Biochemist: How can a binder satisfy exposed backbone, hydrophobic side chains and scattered charges all at once? That is the problem at this site on a bacterial CENP-V/GFA domain-containing protein.

The target is: MSLKKYNGSCHCGKIRYELDLDLSKGTSKCNCSYCSKVRNWSSMVKPNAFHLITGENELGSYQFGTKSATHQFCKNCGVRLFTKGHLEELGGAFISVSLATLDNVDLEELITSPLWYADGLHNNWRTQPSEIRHL

The starting three-helix minibinder is: GSSRDEEAREAMRQLVRAMAEFMESDPDEAEFDAFMDEAAEEMREEGGGVSDEFQEEFHLIFEAFQWRWQERASS

This is the structural model for those sequences.
């Protein structure tokens, strides 16, 4: 697989974006408390690969902990779409995009992409959780 | 409280700085694996590590680090 352009949206369609993404660079799931609630399955991109097309005024924001990341969702339909963060010393800004909100990705592209499971509940960011069937 | 927030912020800063310094050393795959194993062991040794409220932030840090490592390793 190679770099491709995808379109993404919330359920109601009020928020739409474009994304340049190479799924072969990896996808991620985690069992931490927030990831479990949103059923997170995401990939990382740099901000210049991401373009919001419409719906900026429909975006809600949620932060917790040290509030270093901003989780954004559609205020109208509730769908969480992406998380924005910044690690100045480790490459700067990034966007973690929910793969569930991609509109034009084939199922085969998704299921053949590398998938990393993190055991965040046990602070084990290197080892897959003992149970992943519910993620 | 506020002291737990400052401890978490400092731990995150130290981790990100260590990751950045490690990447500047132009490591190979074996060195990357050793770094990740050591970091994971240190977190487990701190009595269970990060509280629930900071787990997602550490997840994003490790995910971003692994993503940037893979960008450098790909040709």
């Amino acid at each position: 697989m190679s770099l491709k352009k995808y379109n993404g949206s919330c359920h109601c369609g009020k928020i739409r974006y474009e994304l340049d993404l190479d799924l072969s660079k990896g996808t991620s799931k985690c069992n931490c408390s927030y990831c479990s609630k949103v059923r997170n399955w995401s990939s990382m991109v740099k901000p210049n690969a991401f373009h919001l097309i419409t719906g900026e005024n429909e975006l809600g924001s949620y932060q917790f902990g040290t509030k270093s990341a901003t989780h954004q969702f559609c205020k109208n339909c509730g769908v969480r779409l992406f998380t924005k963060g910044h690690l100045e010393e480790l490459g700067g800004a990034f966007i973690s995009v929910s793969l569930a909100t991609l509109d034009n990705v084939d199922l085969e592209e998704l299921i053949t992409s590398p998938l990393w499971y993190a055991d965040g509940l046990h602070n084990n960011w290197r080892t897959q959780p003992s149970e992943i069937r519910h993620l | 409280g506020s002291s737990r927030d400052e401890e978490a912020r400092e731990a995150m800063r130290q981790l990100v700085r260590a990751m950045a310094e490690f990447m500047e050393s132009d490591p190979d795959e074996a060195e990357f694996d050793a770094f990740m194993d050591e970091a994971a062991e240190e977190m487990r040794e701190e009595g269970g590590g990060v509280s629930d409220e900071f787990q997602e932030e550490f997840h994003l840090i490790f995910e971003a680090f692994q993503w940037r490592w893979q960008e450098r390793a790909s040709s």

Structural biologist: All structures and binding effects here are computed, with no experimental measurements behind them. The positions we change are the binder's, and their contact partners are the target's. Each candidate is built on the template, the best design so far.

Biochemist: What about M to K at position 43, E to M at 57 and H to A at 59?

Structural biologist: M43 grazes N123 and W125, E57 hydrogen-bonds to the T66–S68 loop, and H59 bonds to S28 and lies against C30 and W125. The combination is predicted to weaken binding. No reliable pose emerges; lost hydrogen bonds and packing are plausible causes, but no single change can be blamed.

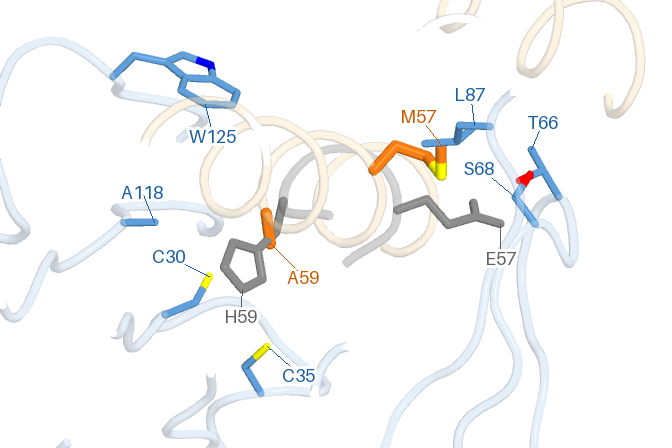
E to M at 57 and H to A at 59 near T66, S68 and W125, with old side chains gray, new ones orange and target residues blue. Dashes in these pictures mark polar contacts in a single prediction; the text follows the consensus of the predictions, so the two can differ.

Biochemist: And Q to R at position 66?

Structural biologist: Q66 hardly reaches W116. The modelled interface improves, making this the template. R66 rests against W116, whose aromatic ring probably suits arginine enough to offset repulsion from target R126.

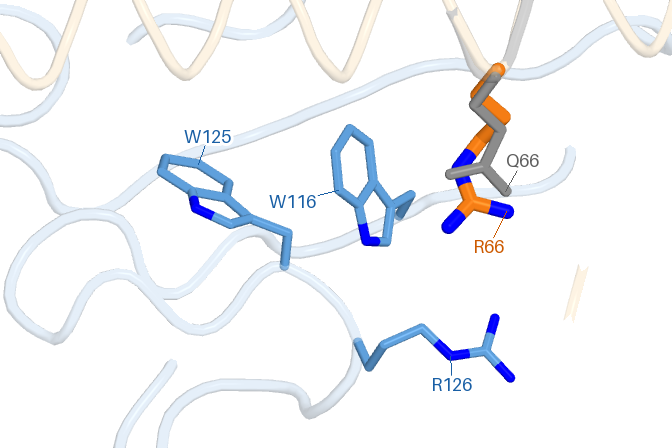
Q to R at 66, with target W116, W125 and R126.

Biochemist: E to G at position 63?

Structural biologist: E63 contacts S28, M44 and W116 and hydrogen-bonds to S42. This candidate scores below the template. Glycine only brushes M44, so the missing side-chain contacts likely explain the loss.

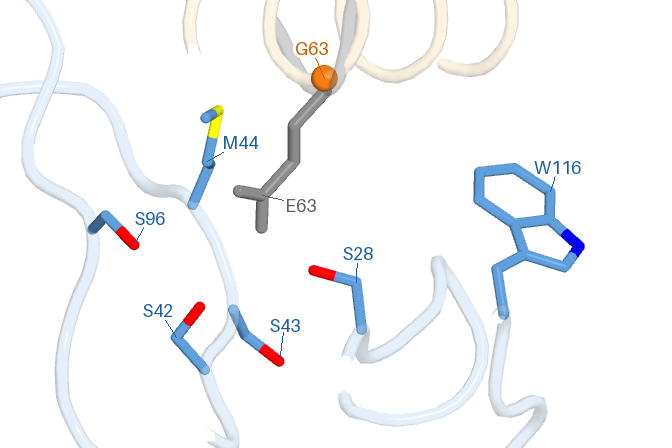
E to G at 63, with target S28, S42, M44 and W116.

Biochemist: Q to N at position 70?

Structural biologist: Q70 just reaches K25. The candidate scores level with the template, which stays. N70 bonds to K25's backbone, perhaps offset by binder Q55 losing its bonds to G120 and L121.

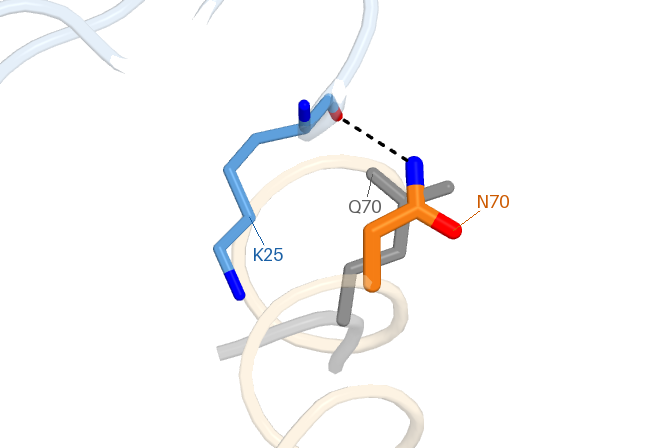
Q to N at 70, beside target K25.

Biochemist: What does H to F at position 59 do?

Structural biologist: H59 bonds to S28 and touches C30, W116 and W125. The change is predicted to strengthen binding and is kept. F59 nestles among S28, K29, C30, C35, A118 and W125, suggesting that this largely nonpolar pocket values packing over a hydrogen bond. Binder E63 also loses its bond to S42.

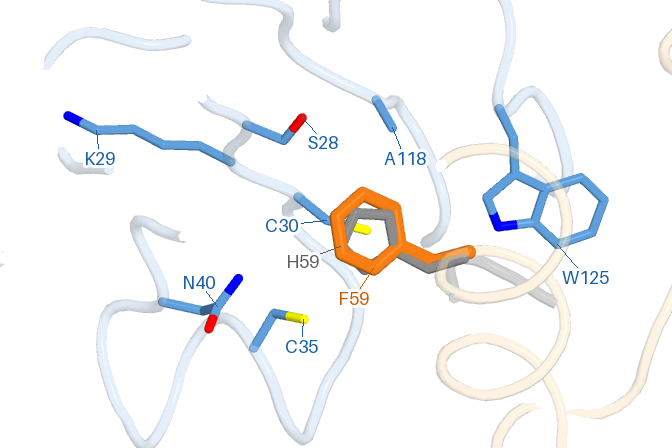
H to F at 59, with target C30, C35, A118 and W125.

Biochemist: D to Y at position 33?

Structural biologist: D33 forms a salt bridge with R126. The modelled interface deteriorates sharply. Y33 lies against W125 instead, and binder R9 and M12 lose contacts with T66. Removing the charge pair may shift how the binder sits.

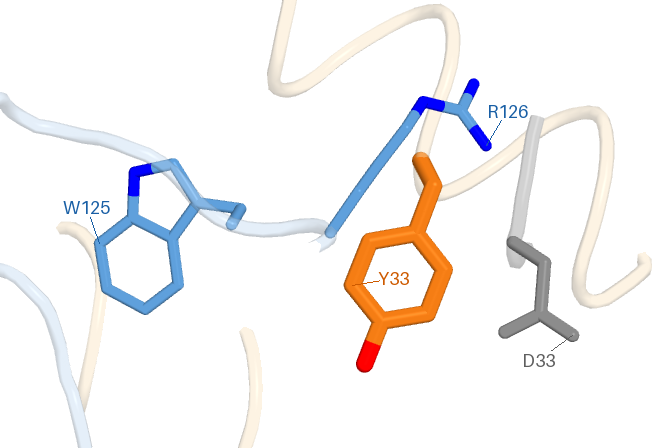
D to Y at 33, with target W125 and R126.

Biochemist: Q to E at position 55?

Structural biologist: Q55 hydrogen-bonds to the backbones of G120 and L121, to N123 and, through its own backbone, to W125. The change is predicted to be harmful. E55 touches C32 and L121 but bonds only to S33's backbone, probably because a carboxylate cannot donate hydrogen bonds as an amide can.

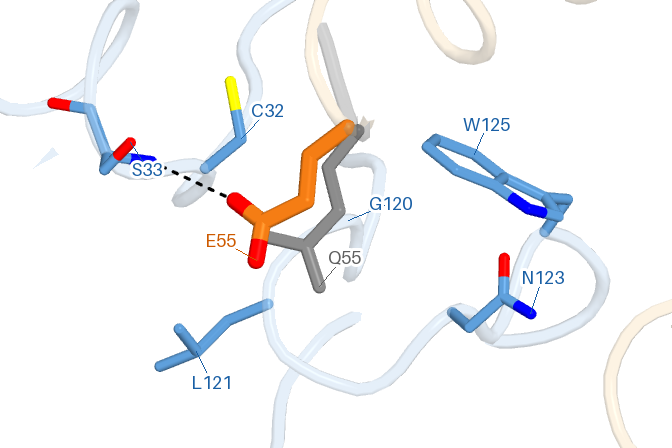
Q to E at 55, with target S33, G120, L121 and N123.

Biochemist: And Q to D at position 55?

Structural biologist: The same glutamine network is at stake, and the candidate scores below the template. D55 contacts C32 and bonds to S33. Shorter and also lacking a side-chain donor, it seems unable to hold the G120 loop.

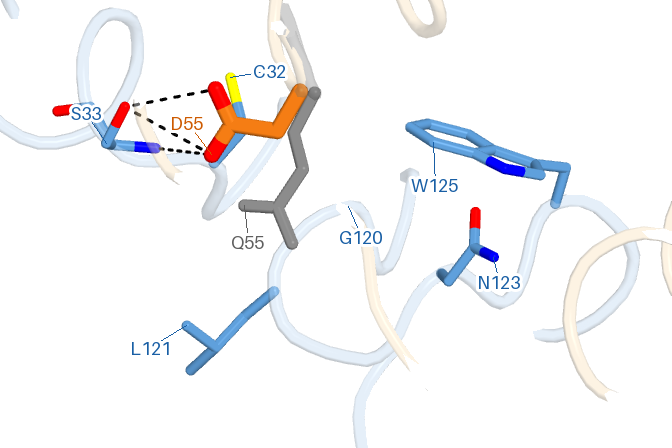
Q to D at 55, with target C32, S33 and G120.

Biochemist: How about F to Y at position 54, W to F at 67 and S to D at 74?

Structural biologist: F54 lies on G65 and T66. W67 covers M44, V45, K46 and F94 and bonds to M44's backbone, while S74 bonds to K25. Together the changes are predicted to be helpful, and all enter the template. Y54 keeps the same neighbours, F67 still covers M44 through K46, and D74 forms a salt bridge with K25. That bridge could explain the gain, though its effect is not isolated.

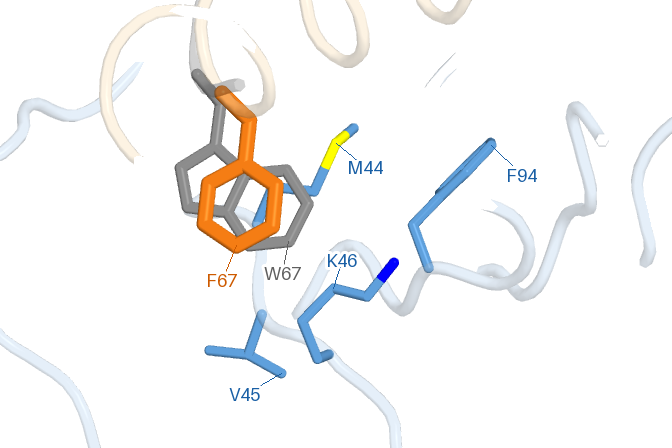
W to F at 67, with target M44, V45, K46 and F94.

Biochemist: D to Y at position 33, with Q to E at 55 and E to D at 57?

Structural biologist: D33 pairs with R126, Q55 holds the G120 loop, and E57 holds T66 through S68. This set is predicted to weaken binding. Y33 merely leans on R126, E55 bonds to S33, and D57 reaches only T66. Each loses polar interactions, so each may contribute.

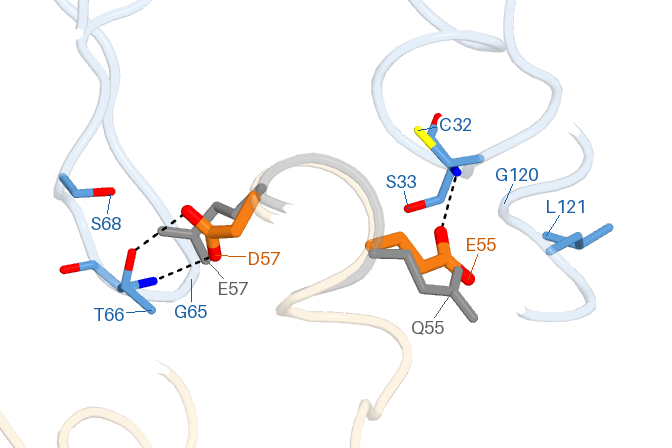
E to D at 57 and Q to E at 55, with target S33, T66, S68 and L121.

Biochemist: What does E to G at position 63 do on this template?

Structural biologist: E63 now only hydrogen-bonds to S28. The change is predicted to be harmless, but is not kept. Glycine again skims M44. Glutamate has already lost its earlier packing and S42 bond, which may be why removing it matters less.

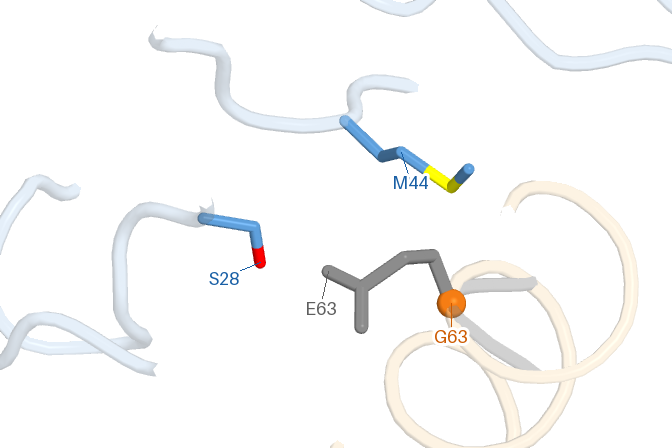
E to G at 63, with target S28 and M44.

Biochemist: And E to M at position 63?

Structural biologist: That gives up the same S28 bond. The modelled interface is about as good, so the template stands. M63 sits against S28 and M44, apparently an even trade.

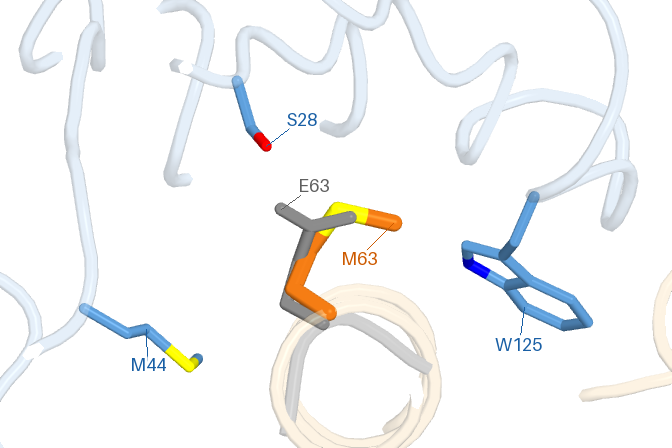
E to M at 63, with target S28, M44 and W125.

Biochemist: A to W at position 64?

Structural biologist: A64 touches M44 and F94. Predicted binding hardly moves, and alanine stays. W64 adds L87 and L90, including a bond to L90's backbone, but binder Q55 loses its bonds to N123 and W125, possibly cancelling any gain.

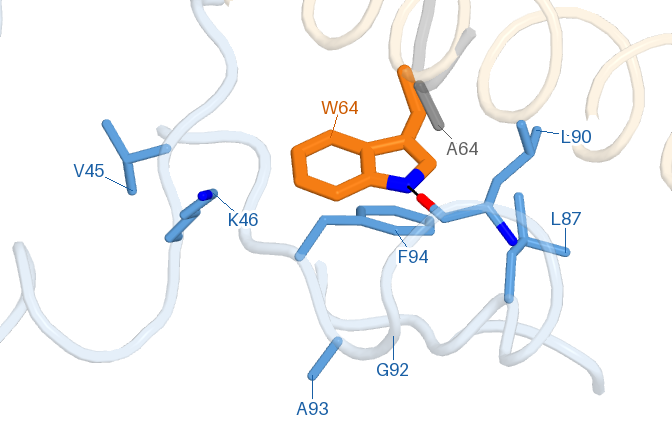
A to W at 64, with target L87, L90 and F94.

Biochemist: A to S at position 40, V to L at 50 and E to H at 56?

Structural biologist: A40 touches R126, V50 contacts N123 and W125, and E56 lies among C32, Y34 and F64. The candidate scores about level and is not adopted. S40 adds bonds to N124 and W125, L50 has no lasting contact, and H56 keeps the same neighbours. Gains and losses may balance.

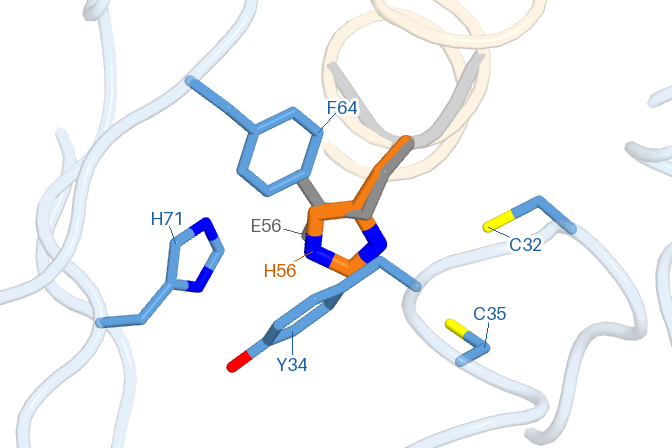
E to H at 56, with target C32, Y34 and F64.

Biochemist: E to Q at position 56 alone?

Structural biologist: E56 has those same partners. The change is predicted to be harmless, leaving the template as it is. Q56 retains them and adds H71, suggesting that charge matters little here.

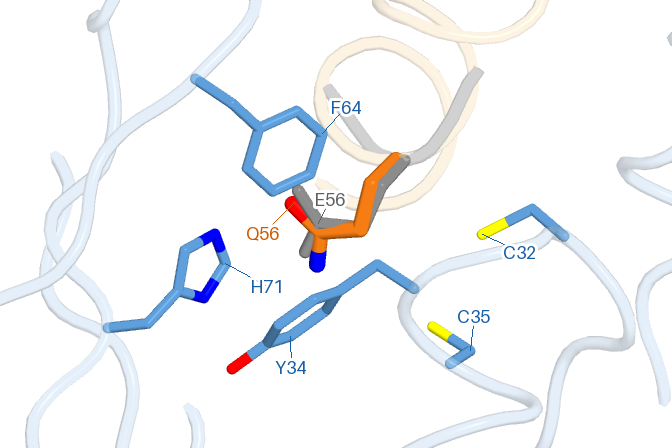
E to Q at 56, with target Y34, F64 and H71.

Biochemist: F to R at position 65?

Structural biologist: F65 rests on L90. This candidate scores far below the template. It has no dependable pose, so new contacts are unknown. A charge probably suits the leucine poorly and might disturb the binder's own packing.

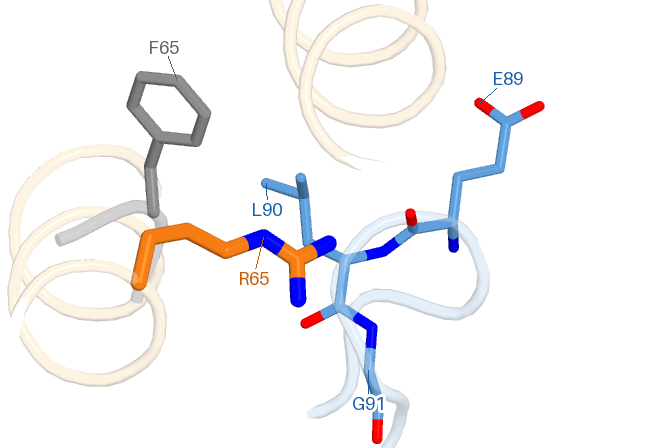
F to R at 65, laid onto the template's pose, near target E89, L90 and G91.

Biochemist: V to L at position 50, E to H at 56 and E to G at 63?

Structural biologist: V50 contacts N123 and W125, E56 touches C32, Y34 and F64, and E63 bonds to S28. Predicted binding is essentially unchanged, and none is kept. L50 loses steady contact, H56 keeps its partners, and G63 grazes M44. The original side chains appear dispensable here.

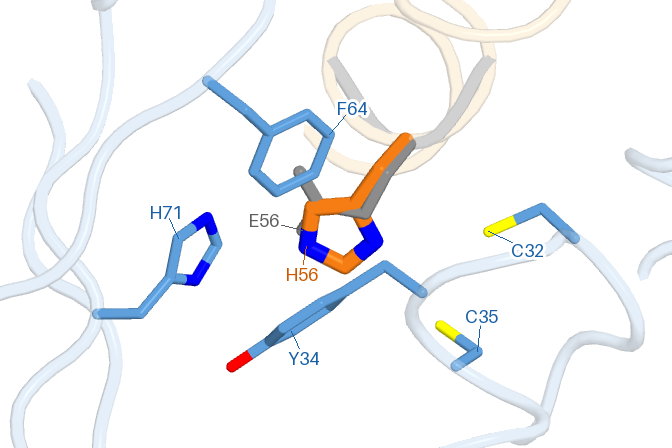
E to H at 56, among target C32, Y34, F64 and H71.

Biochemist: Which design is best overall?

Structural biologist: The one carrying Y54, F59, R66, F67 and D74. It scores far above the start, with a confidently predicted interface.

Its sequence is: GSSRDEEAREAMRQLVRAMAEFMESDPDEAEFDAFMDEAAEEMREEGGGVSDEYQEEFFLIFEAFRFRWQERADS

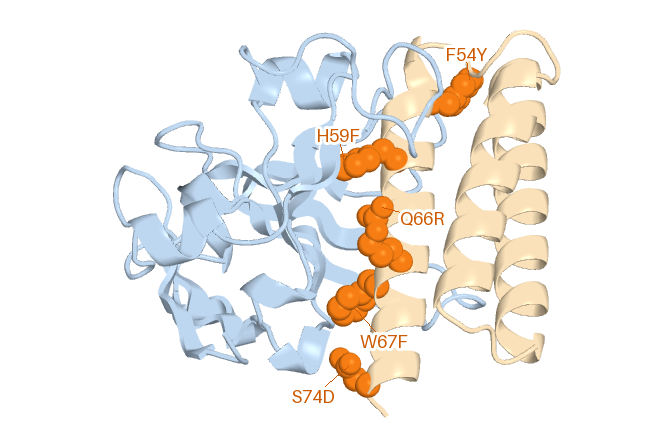
The final complex, with the target pale blue, the binder pale orange and side chains differing from the start as orange spheres.

Biochemist: So what does this target want from a binder?

Structural biologist: The predictions favor an interface carried mainly by the third helix: phenylalanine at 59 between C30 and W125, a hydrophobic ring at 65 against L90, and arginine at 66 on W116. They also favor matched polar groups: an amide at 55 for the G120 loop, an acid at 33 for R126, and probably glutamate at 57 for the T66 loop, although that position changes only alongside others. Y54, F67 and D74 are favored as a set.

Positions 56, 63 and 64 tolerate the substitutions tried on the final template, but extra contacts there bring no predicted gain. Avoid acids at 55, tyrosine at 33 and arginine at 65, and recheck tolerance whenever the template changes, as position 63 shows.